The target is a DUF6538 domain-containing protein from Sphingomonadaceae, possibly one domain of a longer chain: MLKMRLMTHVRRSSDGGFEVRIVVPPDLQSTVGKANLTKRLGRLSMLEANRRAAPVICHFQRVLEQARAGCDDVGPPAQTALPMSRGQT
The binder is a nanobody, a single antibody domain that reaches its target mainly through three loops, CDR1, CDR2 and CDR3. The starting design is: QVQLVESGGGLVQAEGSLRLSCLVSGDVPDVFLMGWYRQAPGKQREFVARIFNSGHTKYADSVRGRFTISKDNSKKTLYLQMGSLQPEDTAVYYCRLLDFDDYWGQGTQVTVSS

This is the structural model for those sequences.
Amino acid sequence: MLKMRLMTHVRRSSDGGFEVRIVVPPDLQSTVGKANLTKRLGRLSMLEANRRAAPVICHFQRVLEQARAGCDDVGPPAQTALPMSRGQT
Amino acid sequence: QVQLVESGGGLVQAEGSLRLSCLVSGDVPDVFLMGWYRQAPGKQREFVARIFNSGHTKYADSVRGRFTISKDNSKKTLYLQMGSLQPEDTAVYYCRLLDFDDYWGQGTQVTVSS
């Protein structure tokens, strides 16, 4: 039996829809300028909310990675590790 | 659609200065950060500086104290003020903008002669 539940970082919003919300770690809040990263997904089924949340969560995690990274830049373009980097880094 | 256009590169003598600009065109409602990277011939592209929407900045150790990143939201322009330039700063400089998508400019050449 598969039990449907919300993914981590997805929550119901007060308007009856769903949103992605990631708490910004305290040590990064001054850099990011926010205590939370949020994006409303709208009124959707739970399945659809989880599906649409995945890329948003990934994107917010990239923001946090960039907020931490500054001191360990290792040369390769961090965010161009997509299709053209052939996976080296 | 979003486009980034760098300008301000050129040839300069060592110890000189240049100011790079990156004009952002298009609608970008959720900018999280912008930055500059550079790639010298035969080397990997490397981080130079980034600025978050909060105004917080980060710099590569090799440019700290010599380069200053800034932005002007009213002109939708990112700047890199480069001072005390050295031959090893010679590279193509790329503007980057990260929102839900990751955008890069086509680059502007900076050449520092001795």
Residues are numbered sequentially along each chain shown. Structures and outcomes alike are computed by a predictive model, not measured in the laboratory.

The starting design sits on a mostly helical face of the target, with T31, V56, H59, F60, R62, V63, Q66 and A67 in helices, K39 in a strand and G70 in a loop. From the binder, F32, F52 and F100 supply aromatic surface, L33 and L98 add nonpolar contacts, and S54 and K58 hydrogen-bond to the target's backbone. R50 and R96 both hydrogen-bond to the target's Q66, and D102 forms a salt bridge with its R62. This design is the first baseline; a mutation enters the baseline only if the modelled interaction improves.

Q: Trial 1 combines F52Y/S54T, both in CDR2. Does adding a hydroxyl to one side chain and a methyl to the other help?

A: No, the modelled interaction gets weaker, and the baseline stays. There, F52 lies against the target's T31, Q66 and A67, while the S54 side chain hydrogen-bonds to the backbone of T31. With Y52 and T54, the model cannot settle on a reliable placement, so no new contacts can be read. One possible reason is that the polar hydroxyl of Y52 suits this largely nonpolar contact less well than plain F52.

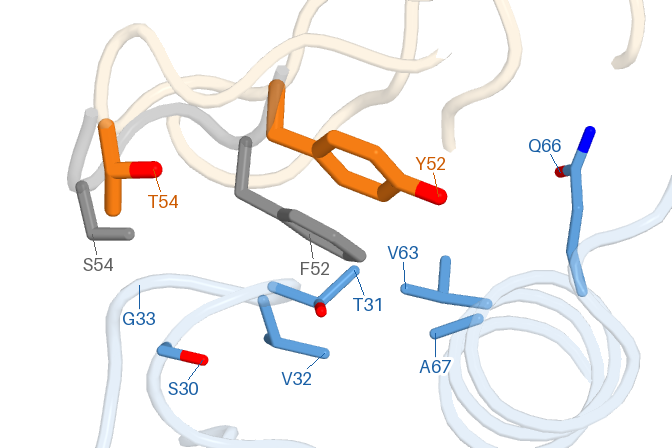
Close-up of F52Y/S54T, with the old side chains in gray, the new ones in orange and target residues including T31, Q66 and A67 in blue. These views use one predicted model apiece and draw its polar contacts as dashes; the text goes by what most predictions agree on, which may be fewer bonds.

Q: Trial 2 tests F52S/K58R, at the middle and the far end of CDR2. Can a small polar residue and a different positive one do the same job?

A: The predicted effect is negative, and the baseline is kept. F52 gives up its contacts with T31, Q66 and A67 of the target, and K58 its hydrogen bond to the backbone of A67 and its contact with G70. The variant has no trustworthy pose to show what replaces them. S52 probably offers too little nonpolar surface, though the pairing leaves the share of R58 open.

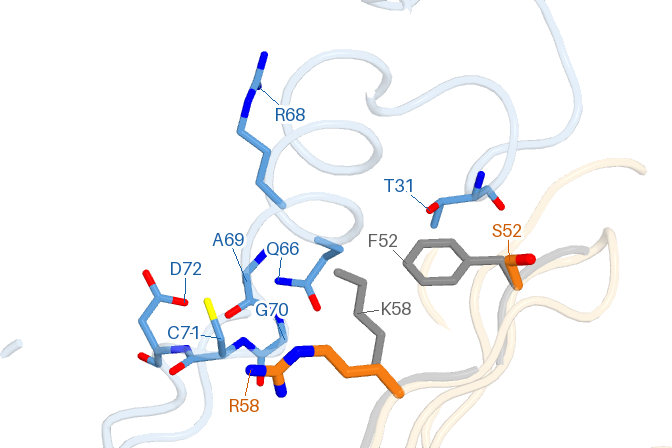
Close-up of F52S/K58R, laid onto the earlier design's pose, with target residues including T31, Q66 and G70.

Q: Trial 3 makes H56N/K58A, again in CDR2. What happens when both side chains are trimmed?

A: The variant is expected to be a weaker binder, so the baseline does not change. In it, H56 rests on the target's T31, and K58 reaches the backbone of A67 and touches G70. The model finds no dependable arrangement for N56 and A58. A likely factor is that alanine is short and nonpolar, so it cannot replace lysine's hydrogen bond.

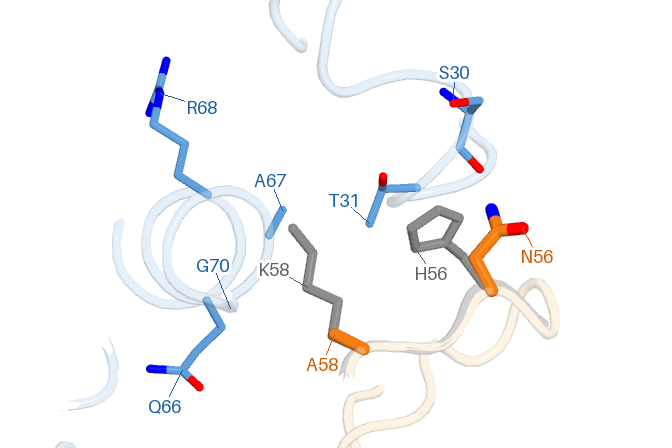
Close-up of H56N/K58A, laid onto the earlier design's pose, with target residues including T31, A67 and G70.

Q: Trial 4 returns to two positions with F52W/K58R. Is a larger aromatic residue acceptable in CDR2?

A: The predicted strength is essentially unchanged, and the baseline stays as it was. W52 keeps F52's contacts with T31, Q66 and A67 and adds the target's V32, whereas R58 is only marginally near A69 and G70. As the pose shifts, D30 gains a salt bridge with the target's K34, but R50 loses its hydrogen bond to Q66 and F100 its contact with H59. These gains and losses may roughly cancel.

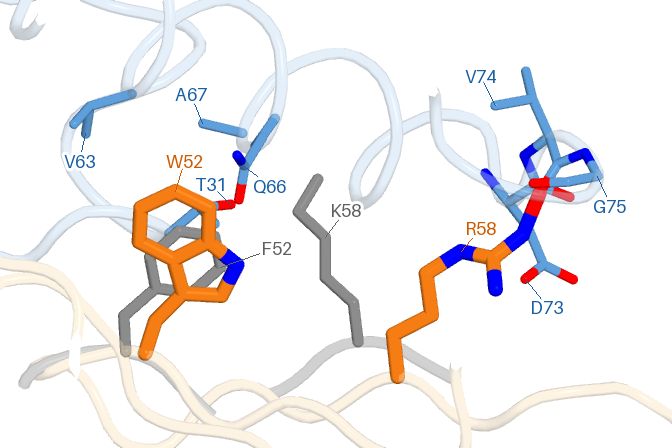
Close-up of F52W/K58R, with target residues including T31, Q66 and A67.

Q: Trial 5 pairs N53H in CDR2 with D101A in CDR3. Does a bigger side chain at one site and a smaller, uncharged one at the other change the picture?

A: Yes, the pair is predicted to stabilize the complex by a large margin, and both mutations join the baseline. N53 has no steady target contact, while H53 lies against the target's G33 and K34. Residue 101 is at best marginally near H59 before and after. The pose also shifts: F32 now meets K34, F52 meets V32, and the S54 side chain hydrogen-bonds to the backbone of S30, at the cost of two CDR3 contacts with H59. The larger H53 plausibly helps by reaching the target's loop, but D101A is not tested separately.

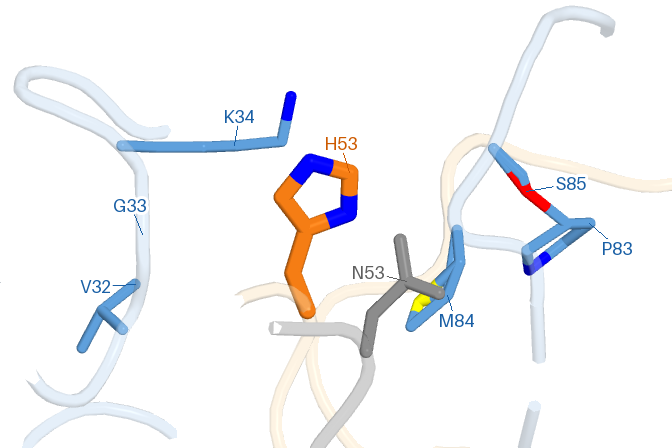
Close-up of N53H, with target residues including G33 and K34.

Q: Trial 6 brings together H56V in CDR2 and F100Y in CDR3. Do a nonpolar swap and an added hydroxyl help?

A: The modelled interaction gets stronger, and both mutations are carried forward. Yet the listed contacts hardly differ. Binder residue 56 touches the target's T31 either way, and residue 100 covers the target's K39, V56 and F60 as F or as Y. The pose moves a little, but the contacts do not explain the gain. A nonpolar valine may simply suit its place beside T31.

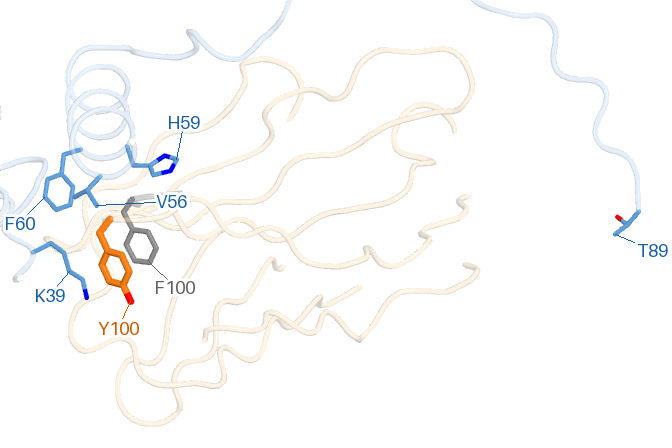
Close-up of F100Y, with target residues including K39, V56 and F60.

Q: Trial 7 applies S54K/Y100L, one mutation in CDR2 and one in CDR3. Can a long charged chain replace a small one while a ring gives way to leucine?

A: The pair is predicted to destabilize the complex severely, and the baseline is retained. In the baseline, the S54 side chain hydrogen-bonds to the backbone of the target's S30 and T31, and its own backbone pairs with that of V32. Y100 covers K39, V56 and F60. Neither replacement is placed reliably. Lysine's length and charge probably fit poorly where serine sits so close to the target's backbone, but losing the Y100 ring could matter as well.

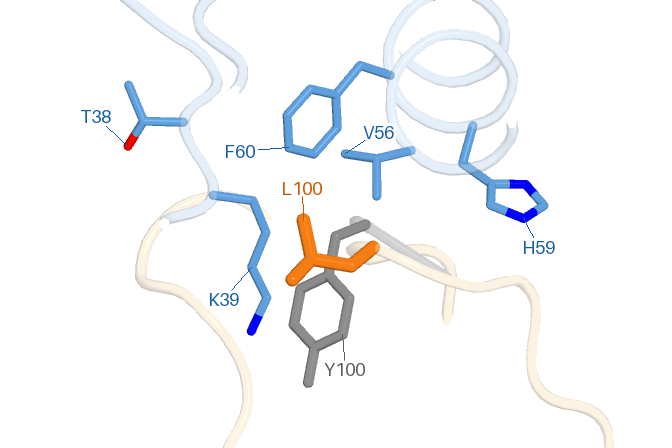
Close-up of Y100L, laid onto the earlier design's pose, with target residues including K39, V56 and F60.

Q: Trial 8 introduces two acids, L33E in CDR1 and K58E in CDR2. How does the interface respond to the added negative charge?

A: Predicted binding is strongly diminished, and the baseline stands. L33 normally lies against the target's Q66, and the K58 side chain hydrogen-bonds to the backbone of Q66 and A67. With both acids in place, no credible pose emerges. Putting a charge where L33 makes a nonpolar contact is a likely cost, although the effect of E58 cannot be separated from it.

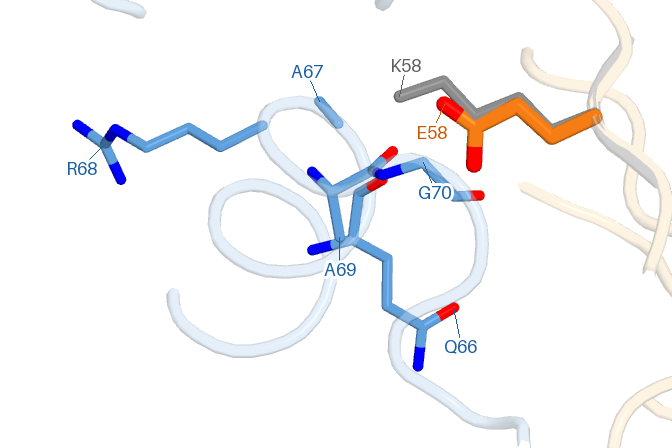
Close-up of K58E, laid onto the earlier design's pose, with target residues including Q66, A67 and G70.

Q: Trial 9 tries F52W again, now with D99Q in CDR3. Does tryptophan fare well in the updated baseline?

A: This variant is expected to be a weaker binder, and the baseline remains. W52 keeps all of F52's contacts and adds the target's V63, while residue 99 stays on the fringe of H59, F60 and V63. Elsewhere the shifted pose gains a contact from D30 to K34 and hydrogen bonds from Y37 and R50 to the target's backbone. It loses R50's contact with Q66, the backbone pairing of S54 with V32, and K58's hydrogen bond to A67. Tryptophan's extra size may be accommodated only by disturbing its neighbours.

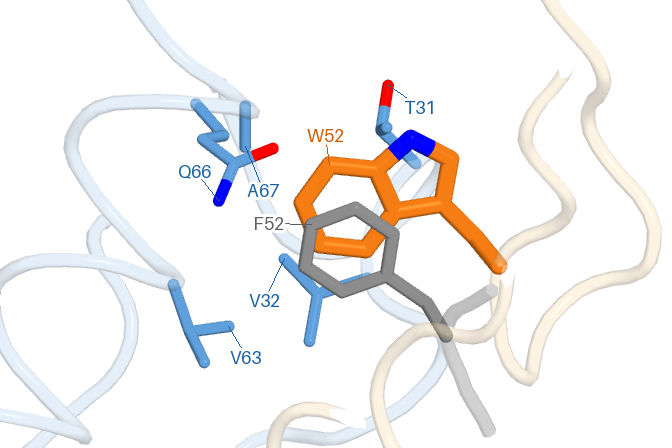
Close-up of F52W, with target residues including V32, V63 and Q66.

Q: Trial 10 combines L33I in CDR1 with R50F in CDR2. Can R50 give up its charge for an aromatic ring?

A: The predicted effect is negative, and the baseline keeps L33 and R50. I33 holds on to the target's Q66 and also touches V63. F50 still lies against Q66, but it lacks R50's hydrogen bond to that residue and its salt bridge with D72. The shifted pose also loses F52's contact with V32. Removing the positive charge that attracts D72 is a reasonable explanation, though L33I may contribute.

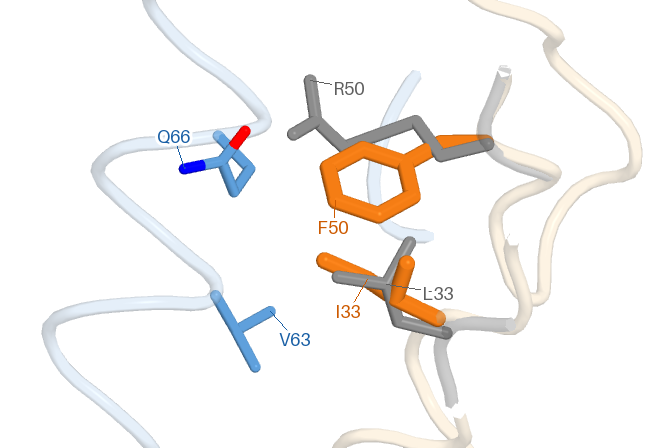
Close-up of L33I/R50F, with the old binder laid onto the new pose and the target's V63 and Q66 drawn.

Q: Trial 11 tests K58W in CDR2 with Y100E in CDR3. Is a new charge opposite the target's lysine worth having?

A: Not according to the model: the interaction becomes much weaker, and the baseline is unchanged. E100 still touches the target's K39, V56 and F60 and even gains a salt bridge with K39. W58 trades K58's hydrogen bonds to the backbone of Q66 and A67 for a contact with G70. These contacts alone do not account for so large a drop. Replacing an aromatic ring with a charge beside V56 and F60 may be part of it.

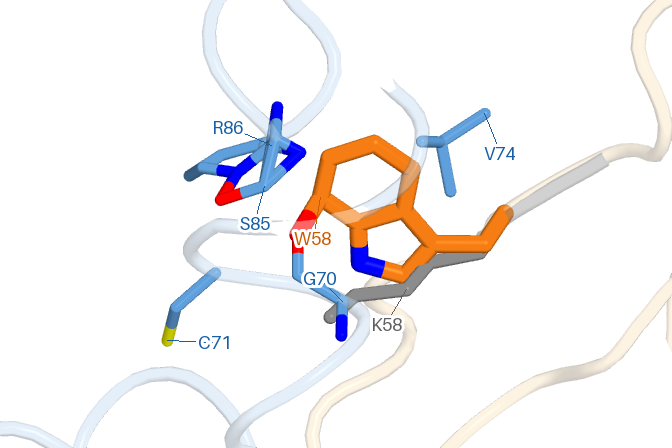
Close-up of K58W, with the old binder laid onto the new pose and target residues including G70 and C71.

Q: Trial 12 makes L33G in CDR1 and S54I in CDR2. What if one side chain disappears and the other becomes nonpolar?

A: The complex is predicted to be far less stable, and the baseline stays. L33's contact with the target's Q66 and S54's hydrogen bonds to the backbone of S30 and T31 are both at stake, and the variant yields no reliable pose. Isoleucine's side chain cannot hydrogen-bond, and glycine has almost nothing to offer Q66, so either change could plausibly hurt.

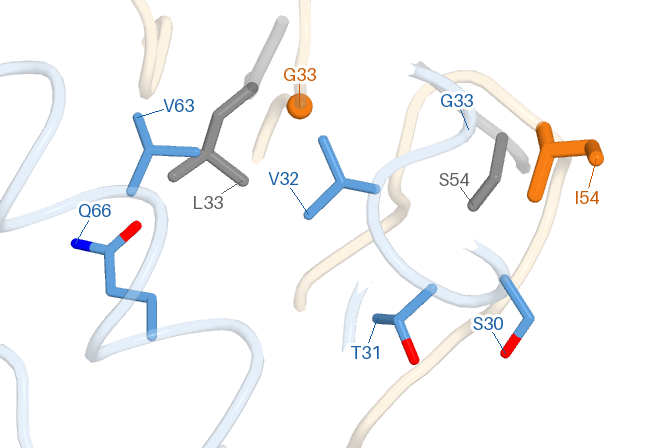
Close-up of L33G/S54I, with target residues including S30, T31 and Q66.

Q: Trial 13 places two phenylalanines in CDR3, L98F/Y100F. Does more aromatic surface help here?

A: Predicted binding drops sharply, so L98 and Y100 remain in the baseline. F98 keeps contact with the target's H59 and V63 but exchanges R62 for Q66, and F100 touches K39 and F60 but no longer V56. The pose shifts, and D102 loses its salt bridge with R62. Losing that attraction between opposite charges may contribute, perhaps because the bulkier F98 disturbs the loop.

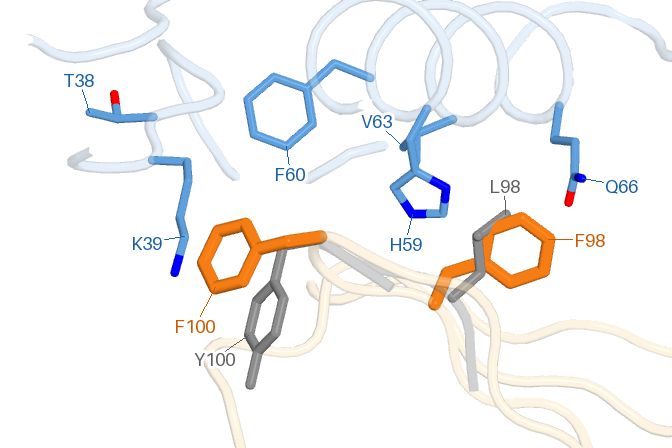
Close-up of L98F/Y100F, with the old binder laid onto the new pose and target residues including K39, H59 and V63.

Q: Trial 14 puts asparagine at two CDR2 positions, S54N/V56N. Are extra polar groups useful beside the target's backbone?

A: The variant is expected to be a much weaker binder, and the baseline holds. The N54 side chain hydrogen-bonds to the backbone of S30 and touches G33, but the links to T31 and V32 are gone. N56 swaps V56's contact with T31 for a hydrogen bond to the backbone of S30. F52 also loses V32, and H53 loses G33. The new polar contacts evidently do not compensate in the model, possibly because asparagine is larger than serine and more polar than valine.

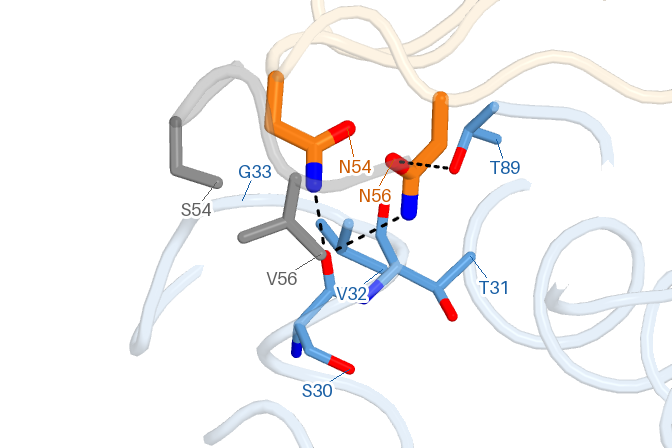
Close-up of S54N/V56N, with target residues including S30, T31 and G33.

Q: Trial 15 changes CDR3 with R96Y/L98F. R96 sits close to a like charge, the target's R62, so does removing it bring relief?

A: No relief appears: the pair is predicted to destabilize the complex greatly, and the baseline is kept. L98 touches the target's H59, R62 and V63, and the model offers no dependable placement for either replacement. The contacts do not explain why losing an apparent repulsion fails to help. The larger ring of F98 may fit poorly where leucine sits.

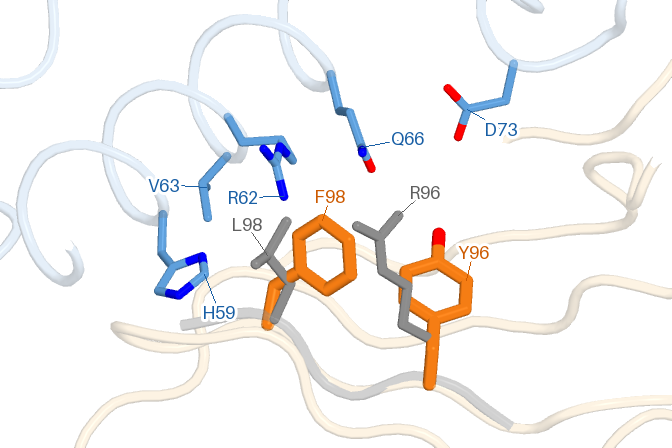
Close-up of R96Y/L98F, laid onto the earlier design's pose, with target residues including H59, R62 and V63.

Q: Trial 16 pairs L33D in CDR1 with F52V in CDR2. Can valine stand in for phenylalanine while an acid replaces leucine?

A: The modelled interaction becomes far weaker, and the baseline does not move. L33 meets the target's Q66, while F52 spans T31, V32, Q66 and A67; neither D33 nor V52 is placed with any certainty. Valine is nonpolar but smaller than phenylalanine, so it probably covers less of this patch. The charge of D33 is an equally plausible culprit.

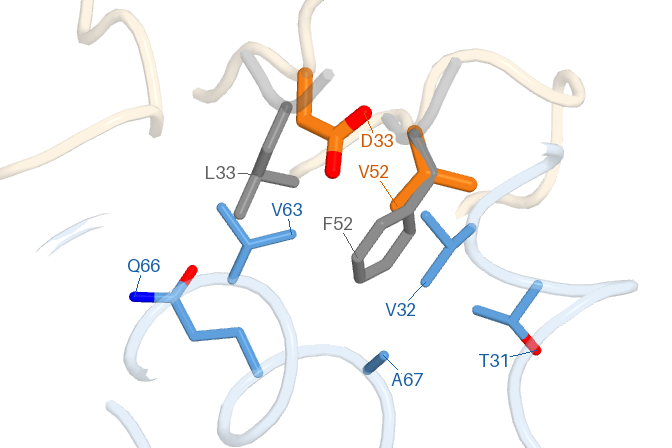
Close-up of L33D/F52V, laid onto the earlier design's pose, with target residues including T31, V32 and Q66.

Q: Trial 17 tests F32L in CDR1 with K58H in CDR2. Can the interface manage with a smaller nonpolar residue and without the lysine?

A: It can: the pair is predicted to boost binding, and both mutations enter the baseline. L32 touches the same target residues as F32, namely K34, L37, F60 and V63. H58 gives up K58's hydrogen bonds to the backbone of Q66 and A67 and rests on A67 and G70 instead. The contacts do not show where the gain comes from. Leucine is at least nonpolar enough to preserve the contacts at position 32.

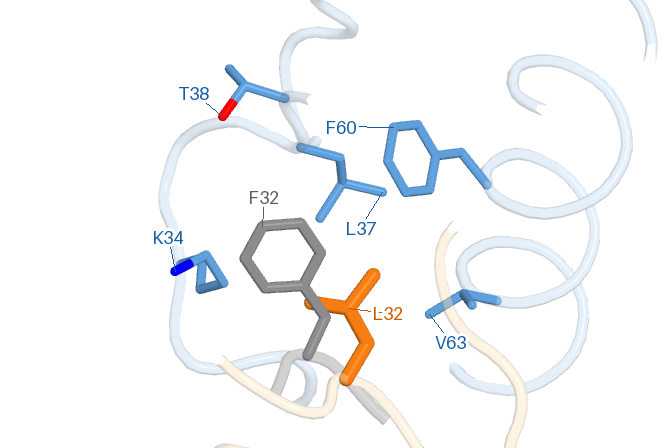
Close-up of F32L, with target residues including K34, L37, F60 and V63.

Q: Trial 18 makes two charge-preserving swaps in CDR3, R96K/D99E. Are they as harmless as they look?

A: Far from it: the predicted effect is strongly negative, and the baseline stays. K96 has no steady target contact, whereas E99 now lies against the target's H59 and V63. Y100 gains H59, but L98 loses both H59 and R62, and F52 loses V32. Since both charges are conserved, charge alone cannot explain the drop; the extra length of glutamate may disturb its neighbours.

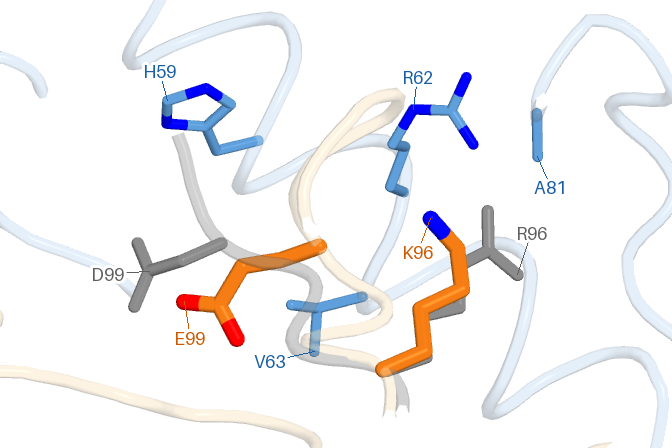
Close-up of R96K/D99E, with the old binder laid onto the new pose and target residues including H59, R62 and V63.

The overall best is the baseline set in trial 17, which differs from the start by F32L/N53H/H56V/K58H/F100Y/D101A and is predicted to bind far more strongly: QVQLVESGGGLVQAEGSLRLSCLVSGDVPDVLLMGWYRQAPGKQREFVARIFHSGVTHYADSVRGRFTISKDNSKKTLYLQMGSLQPEDTAVYYCRLLDYADYWGQGTQVTVSS

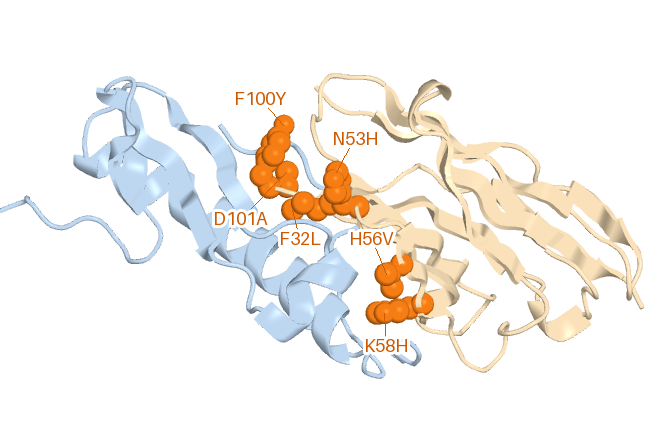
The whole final complex, with the target in pale blue, the binder in pale orange and the side chains that differ from the start as orange spheres.

Q: What does this target want from a binder?

A: The predictions favor a nonpolar core framed by a few well-placed polar contacts. At position 52, phenylalanine covers the target's T31, V32, Q66 and A67. Pairs containing Y, S or V there all do worse, while W breaks even once and loses once. L33 and L98 are best left alone: every pair that alters either one is predicted to be weaker, including those that bring an acid to 33 or a phenylalanine to 98. Position 32 accepts leucine against K34, L37, F60 and V63. Position 100 favors an aromatic ring over K39, V56 and F60, with Y in the best design and L or E in pairs that fail badly.

Among polar positions, S54 stands out. Its small side chain hydrogen-bonds to the backbone of S30 and T31, and pairs carrying T, K, I or N there all lose. R50 is worth keeping for Q66 and the nearby acidic D73, while H53 offers a contact with K34. At 56, valine appears in a winning pair and asparagine in two losing ones. Position 58 is less clear: histidine is part of a gain, arginine gives mixed results, and A, E and W appear only in losing pairs. Around R96 and D99, even swaps that keep the charge are risky.

Because every trial changes two residues at once, these preferences belong to pairs first and to single positions only tentatively. The safest reading is to avoid charge at 33, bulk at 54 and 98, and the loss of the ring at 52 or 100, and to test mutations singly before trusting any one of them.